# An antibody Fv against a PilZ domain-containing protein

The starting design is an antibody Fv that sits across a patch of strands and loops on a PilZ domain-containing protein from Gammaproteobacteria. All structures and binding outcomes described here are computed by a model, and none is measured.

Target sequence: MRQHSRFSFRHISSIQVTNRLNGEPMGYVADLSLGGLRLVAKQPLAVGGCYEMVLHVPGHGERVRQIEAVVICQWSRKDSRRDSFEMGFALDRPSAEFTAMVAEQLPRRRKVY

Starting design: VH: QVQLQESGPGLVKPSETLSLTCTVSGFPISKSGWHWVRQAPGKGLEWLGVIDIRGNPIYNTPFTSRLTISVDTSKNQFSLKLSSVTAADTAVYYCARNFSATLGHWGQGTLVTVSS VL: EIVLTQSPDFQSVTPKEKVTITCRASQSVLNSLHWYQQKPDQSPKLLIKHATTLESGIPSRFSGSGSGTDFTLTINSLEAEDAATYYCQQNYSTYWTFGQGTKLEIK

The two are predicted to dock like this:
């Protein structure tokens, strides 16, 4: 994997993702990095597809922040053990809001993917 | 500037394997997903498949048993092999890069004719 | 498999006319519908992405509209160089598909 500073945290699994265009659930975040995210979902998304996501990130005082991101599906894998799909996404364009959120959630000196 | 160039034999005999290479310049092949699309003479575009950045291919359903897409990172190339060809596989073959939401970069295309 | 059906298959048009081409998807693709132009003996060229967004470098006489299952490509005031075949394409599902194409000819 080419994106560095990637990190996997158990607590980030509370970040739910919805489709900005129709509000439907897309899955939950399994991993975050400065340049992207890994999503777990019940239905596959298209490799090479571009998606508008809303990340529902727990904030202070149990408030949920909504962070918008435009991402491209880089890979997809069926996880038959969990009956689900795991997918990696990269940001289609830089997002200061996404980057700041990742920096707040994850130590920058750690991670693998 | 990213450039894609298809290469390979223009003539393939029926029942043999069609083999093409796309040479990529101006971008590391390991940093993107890469697609093959074909177009039979006088017909529309047909998506064949993609190889993702982890090297995992996804093939369009009709080609699952005959198509292989692979990457050679050391040469910055990806390739297509289509086995057991017939005249129906005669087409212009394009390689393409996923850029700008969909296929924003294309090779020039190469005609492959399947004939005895 | 998501089938994209374009209409019309062919259209003969006069320069400066407004041209519309439709694309209907067999199920919703949201805004994951894109338009390409292909001139004779050339590779396809991306015109419009995400149903409505004009690709950089494409003339403003081209526009796209629609979402879900019904999409339209419009050429406002057709020019001679717009004679080409136009394709819609979806990448909402795992297996990408193209419409059958619409060929425009200049009278």

Binder residues carry the label HC (heavy chain) or LC (light chain), and numbering runs sequentially along each chain.

In CDR-H2, HC Val50 and HC Ile58 rest against target Val47, while HC Asp52, HC Ile53 and HC Arg54 gather around target Trp75. HC Asn98 and LC Trp96 lie against target Gly48 and hydrogen-bond to the backbone there. HC Ala101 and LC His50 meet target Cys50, and CDR-L1 touches the target loop bearing Leu21 and Asn22.

## 1. LC Thr94Val

LC Thr94, in CDR-L3, only grazes target Pro44, Leu45 and Ala46. What happens when valine replaces it?

Prediction: The design outperforms the start in silico and becomes the current lead. The valine settles against target Pro44, and exchanging a hydroxyl for a methyl probably suits this nonpolar loop. Elsewhere, HC Asp52 gains a hydrogen bond to the backbone of target Ser76, and HC Ile53 forms a backbone-to-backbone bond with target Gln74.

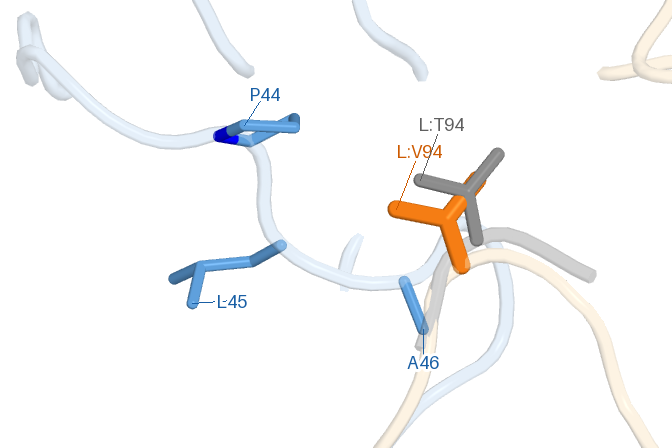
LC Thr94Val beside target Pro44, Leu45 and Ala46, with the old side chain gray, the new one orange and the target residues blue. In every panel, a dashed line is a polar contact in that particular model; a bond that most other predictions lack is treated as absent in the text.

## 2. HC Asp52Gln

HC Asp52 lies against target Trp75 and bonds to the Ser76 backbone. How does a longer, neutral glutamine fare?

Prediction: It comes out far behind the current lead. The model cannot place this binder reliably, so no contacts can be read. The aspartate's short reach or its charge may matter here.

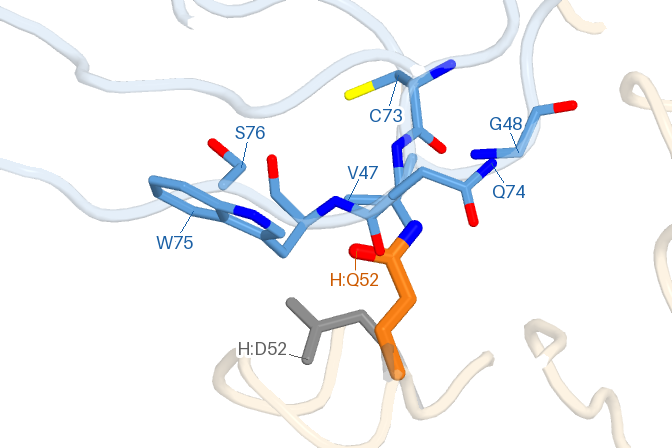
HC Asp52Gln laid onto the earlier design's pose, near target Gln74, Trp75 and Ser76.

## 3. HC Asn98Arg

HC Asn98, in CDR-H3, touches target Gly48 and hydrogen-bonds to its backbone. What does arginine do here?

Prediction: This design comes out ahead, and the mutation is carried forward. The arginine still lies against Gly48 but bonds to target Gln74 instead. HC Asn56 gains a hydrogen bond to the target Ser76 backbone, and HC Ser100 gains one to target Asp92. Meanwhile HC Ile53 loses its backbone bond, and LC Asn31 loses contact with target Leu21 and Glu52. Longer reach may help, though the benefit could lie in this wider rearrangement.

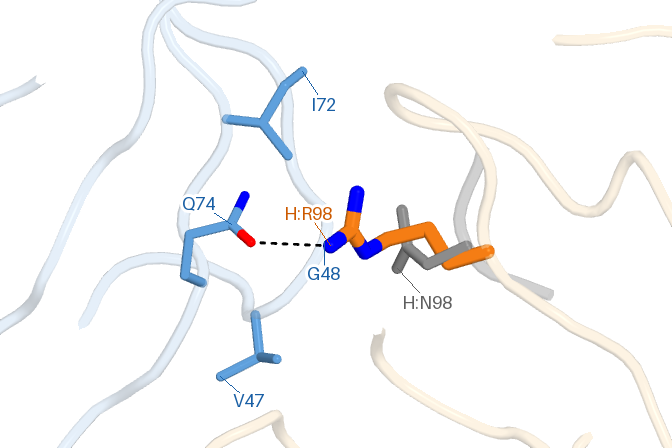
HC Asn98Arg with target Val47, Gly48, Ile72 and Gln74.

## 4. HC Lys31Arg

HC Lys31, in CDR-H1, just brushes target Met1. Does a switch to arginine matter?

Prediction: The two designs finish about level, and the current lead stays. The arginine finds no lasting contact with the target, which suggests a peripheral position.

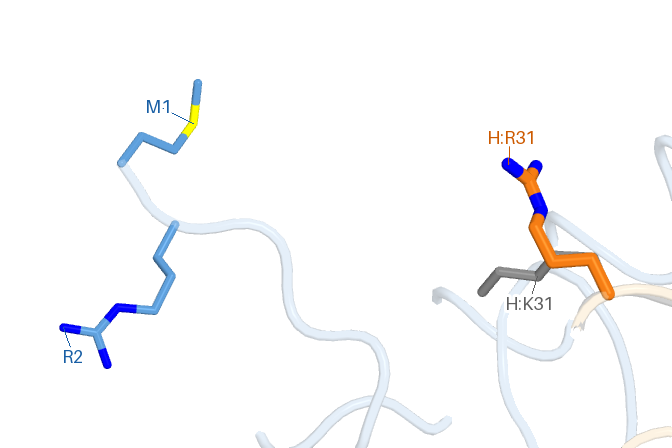
HC Lys31Arg with target Met1 and Arg2.

## 5. HC Ser100Arg

HC Ser100, in CDR-H3, hydrogen-bonds to target Asp92. What follows when it becomes arginine?

Prediction: The design outperforms the current lead in silico and takes its place. The arginine forms a salt bridge with Asp92 and lies against target Ile72, so it probably supplies both a matching charge and extra packing. LC Tyr92 now engages target Tyr51 and LC Val94 reaches target Leu45, while HC Ala101 leaves target Cys50.

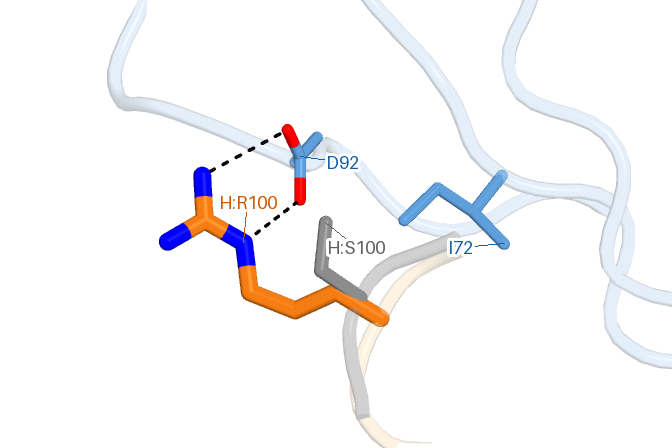
HC Ser100Arg with target Ile72 and Asp92.

## 6. HC Arg98Leu

In the current lead, HC Arg98 rests on target Gly48 and no longer shows its bond to Gln74. How does leucine compare?

Prediction: Leucine comes out behind and is not kept. It still covers Gly48, and some heavy-chain contacts appear elsewhere, but HC Arg100 loses target Ile72 and LC Tyr92 loses target Tyr51. Arginine at HC 98 may help seat the binder so that those contacts can form.

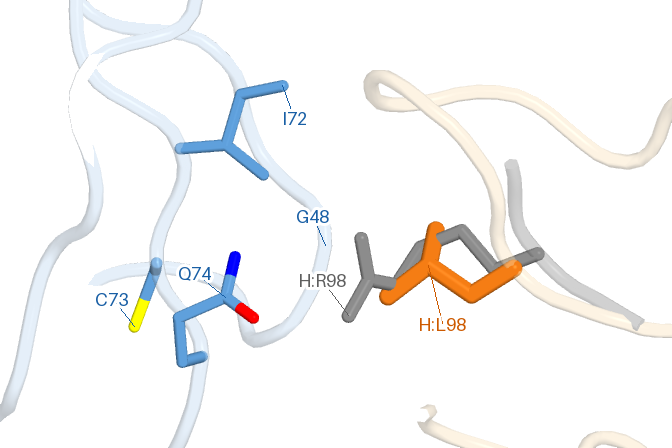
HC Arg98Leu with target Gly48, Ile72, Cys73 and Gln74.

## 7. LC Trp96Leu

LC Trp96, in CDR-L3, hydrogen-bonds to the backbone of target Val47 and covers Gly48. What is the effect of leucine?

Prediction: The design underperforms by a wide margin in silico, so tryptophan stays. Leucine makes no stable target contact, HC Val50 loses target Val47, and LC Tyr92 loses target Tyr51. Glycine leaves the backbone accessible, which likely favors a broad ring with a hydrogen-bond donor, and leucine has neither feature.

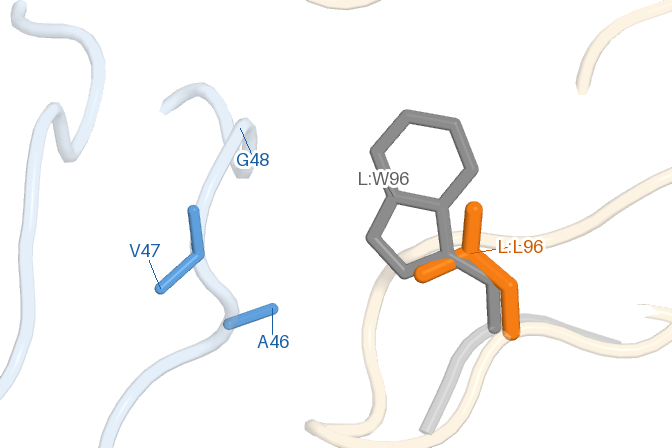
LC Trp96Leu with target Ala46, Val47 and Gly48.

## 8. HC Asp52Phe

HC Asp52 still touches target Trp75 and bonds to the Ser76 backbone. What if phenylalanine takes its place?

Prediction: It falls far behind the current lead, and the model settles on no dependable binding arrangement. A phenyl ring cannot make the aspartate's hydrogen bond and may be too bulky, even with an aromatic neighbor on the target.

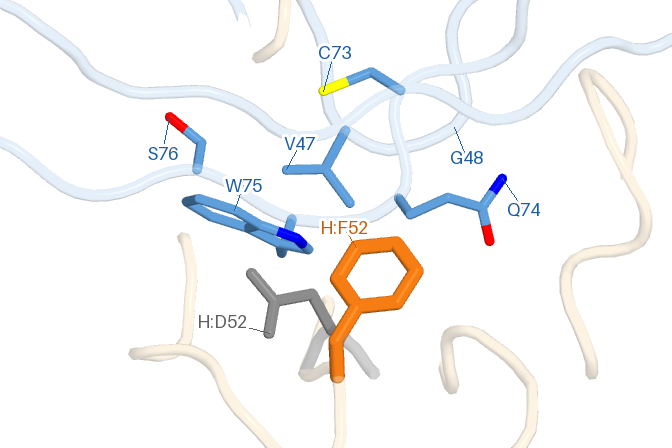
HC Asp52Phe laid onto the earlier design's pose, near target Val47, Trp75 and Ser76.

## 9. HC Ile53Ala

HC Ile53 sits against target Gln74 and Trp75. How does the design respond to alanine?

Prediction: It underperforms in silico and is set aside. Alanine only skims Gln74, so lost packing is the likely cause. HC Arg54 also ends up near target Arg77, where the two positive charges may repel.

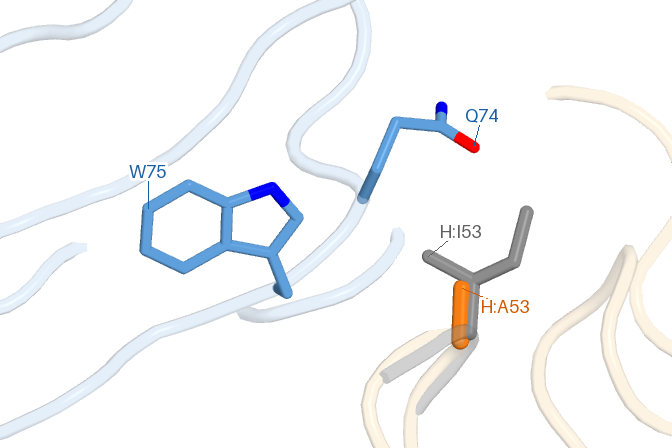
HC Ile53Ala with target Gln74 and Trp75.

## 10. LC Leu30Tyr

LC Leu30, in CDR-L1, contacts target Leu21 and Asn22. What does tyrosine change?

Prediction: The result is roughly a tie, and leucine is retained. Tyrosine keeps both contacts and adds a hydrogen bond to Asn22, while LC Tyr92 gains one to target Asn19. These bonds may do little more than replace bonds to water.

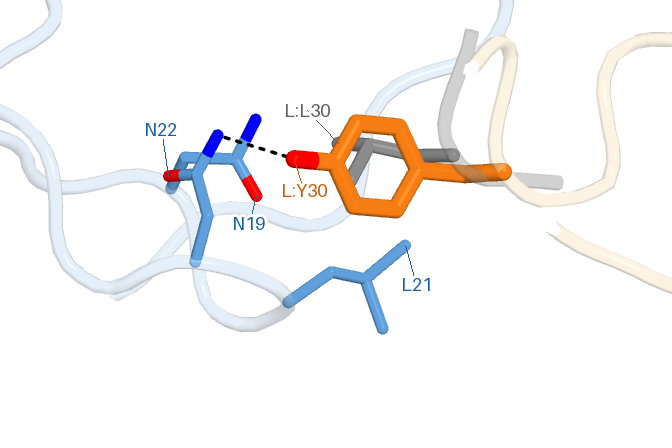
LC Leu30Tyr with target Asn19, Leu21 and Asn22.

## 11. HC Arg54His

HC Arg54 leans on target Trp75. How does histidine do in that spot?

Prediction: It performs about the same in silico, leaving the current lead in place. Histidine also lies against Trp75, so this contact does not appear to need arginine's length or full positive charge.

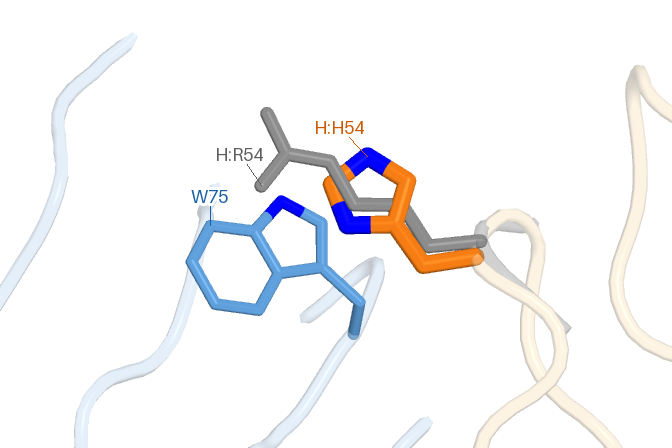
HC Arg54His with target Trp75.

## 12. HC Val50Phe

HC Val50 meets target Val47. What comes of putting phenylalanine there?

Prediction: The design comes out far behind and is dropped. Its placement on the target is too uncertain to describe contacts. A plausible explanation is that valine already fills the available space and the larger ring crowds the interface.

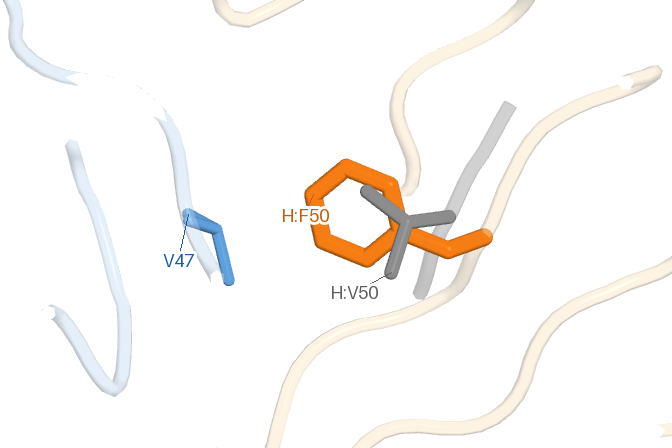
HC Val50Phe laid onto the earlier design's pose, beside target Val47.

## 13. LC Tyr92Thr

LC Tyr92, in CDR-L3, lies against target Tyr51 and hydrogen-bonds to it through its own backbone. How does threonine compare?

Prediction: Threonine underperforms in silico, and tyrosine stays. Only faint contact with target Ala46 and Tyr51 is left, while HC Arg100 loses target Ile72 and LC Val94 loses target Leu45. The ring probably helps position the loop, so even a backbone bond can depend on the side chain.

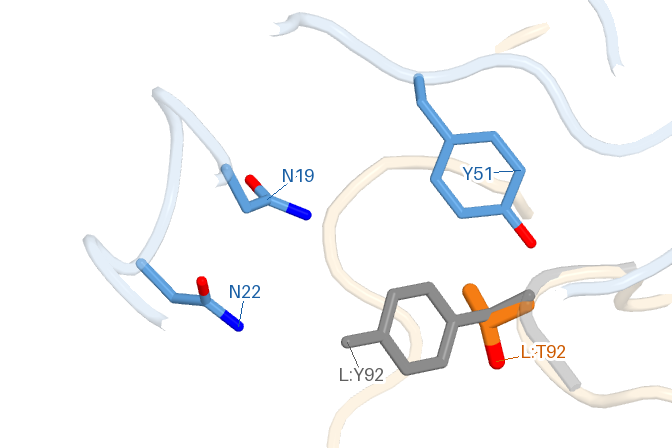
LC Tyr92Thr with target Asn19, Asn22 and Tyr51.

## 14. HC Asp52Gln

HC Asp52 contacts target Trp75 and Ser76 as it did before design 2, but the current lead now carries HC Arg98 and HC Arg100. How does glutamine fare in this setting?

Prediction: It comes out behind again, by less than before, and is not kept. Glutamine touches Trp75 but lacks the bond to Ser76, and HC Ile53 loses its packing against target Gln74 and Trp75. HC Arg54 and HC Asn56 pick up contacts with target Arg77, and HC Asn56 now bonds to Ser76 through its own backbone. The longer side chain seems to shift CDR-H2 into a poorer fit.

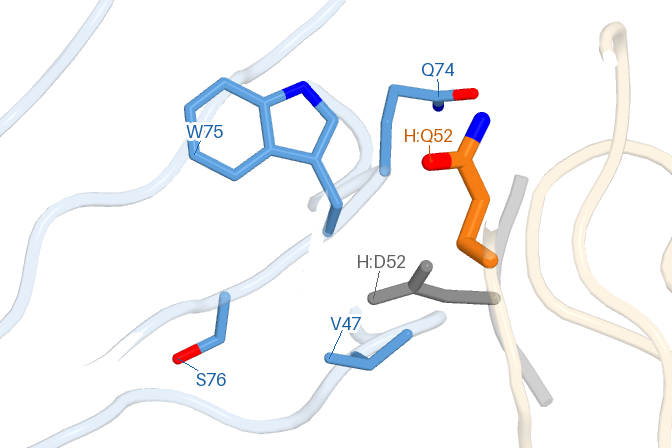
HC Asp52Gln with target Val47, Gln74, Trp75 and Ser76.

## 15. HC Arg98His

HC Arg98 lies against target Gly48. What happens with histidine there?

Prediction: The design underperforms heavily in silico, so arginine remains. Histidine touches Gly48 and bonds to its backbone, as the original asparagine did, while LC Tyr92 loses its packing against target Tyr51. These contacts do not explain so large a drop. All four residues tried here touch Gly48, so arginine's advantage presumably lies elsewhere.

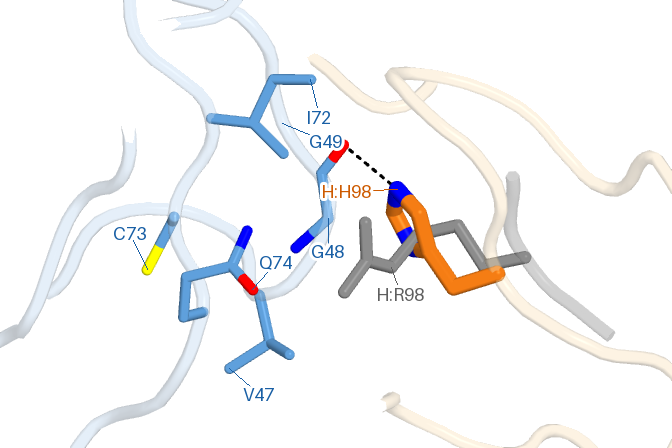
HC Arg98His with target Gly48, Ile72, Gln74 and their neighbors.

## 16. HC Asp52Thr

HC Asp52 sits on target Trp75 and bonds to the Ser76 backbone. What does the small, polar threonine do in its place?

Prediction: It comes out far behind, with no trustworthy placement on the target, and the current lead stands. Since glutamine and phenylalanine also trail, bulk alone is an unlikely explanation. The site seems to favor the particular geometry or charge of aspartate.

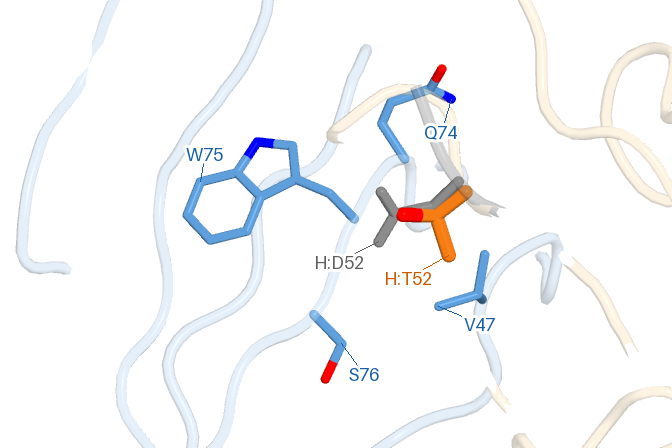
HC Asp52Thr laid onto the earlier design's pose, near target Gln74, Trp75 and Ser76.

## What does this target want from a binder?

The best overall is design 5, which carries LC Thr94Val, HC Asn98Arg and HC Ser100Arg. It far outperforms the start in silico, and its interface is modelled with confidence.

Final design: VH: QVQLQESGPGLVKPSETLSLTCTVSGFPISKSGWHWVRQAPGKGLEWLGVIDIRGNPIYNTPFTSRLTISVDTSKNQFSLKLSSVTAADTAVYYCARRFRATLGHWGQGTLVTVSS VL: EIVLTQSPDFQSVTPKEKVTITCRASQSVLNSLHWYQQKPDQSPKLLIKHATTLESGIPSRFSGSGSGTDFTLTINSLEAEDAATYYCQQNYSVYWTFGQGTKLEIK

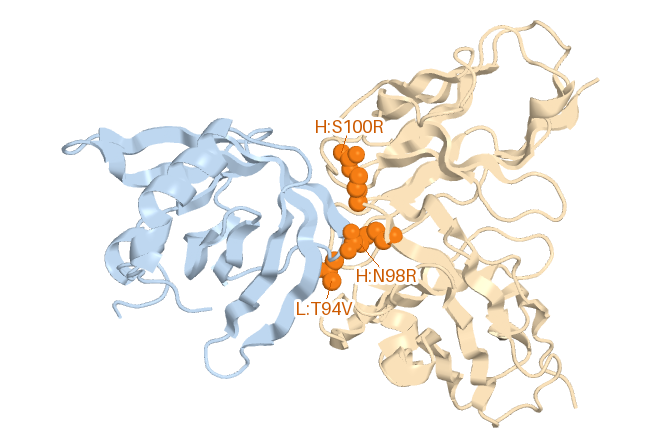
The whole final complex, with the target pale blue, the binder pale orange and the side chains that differ from the start as orange spheres.

Around target Val47 and Gly48, the predictions favor a compact valine at HC 50, a backbone-bonding tryptophan at LC 96, and arginine at HC 98 over asparagine, leucine or histidine. Along the target strand from Gln74 to Ser76, they favor aspartate at HC 52 and the nonpolar bulk of isoleucine at HC 53.

They also favor a long, positive side chain at HC 100 for target Ile72 and Asp92, an aromatic ring at LC 92 for target Tyr51, and a small nonpolar residue at LC 94 for target Pro44 and Leu45. HC 31, HC 54 and LC 30 each tolerate the one alternative tried, without gain.

In the predictions, the changes to avoid are replacing HC Asp52 or HC Arg98, putting a large ring at HC 50, and trimming HC Ile53, LC Tyr92 or LC Trp96.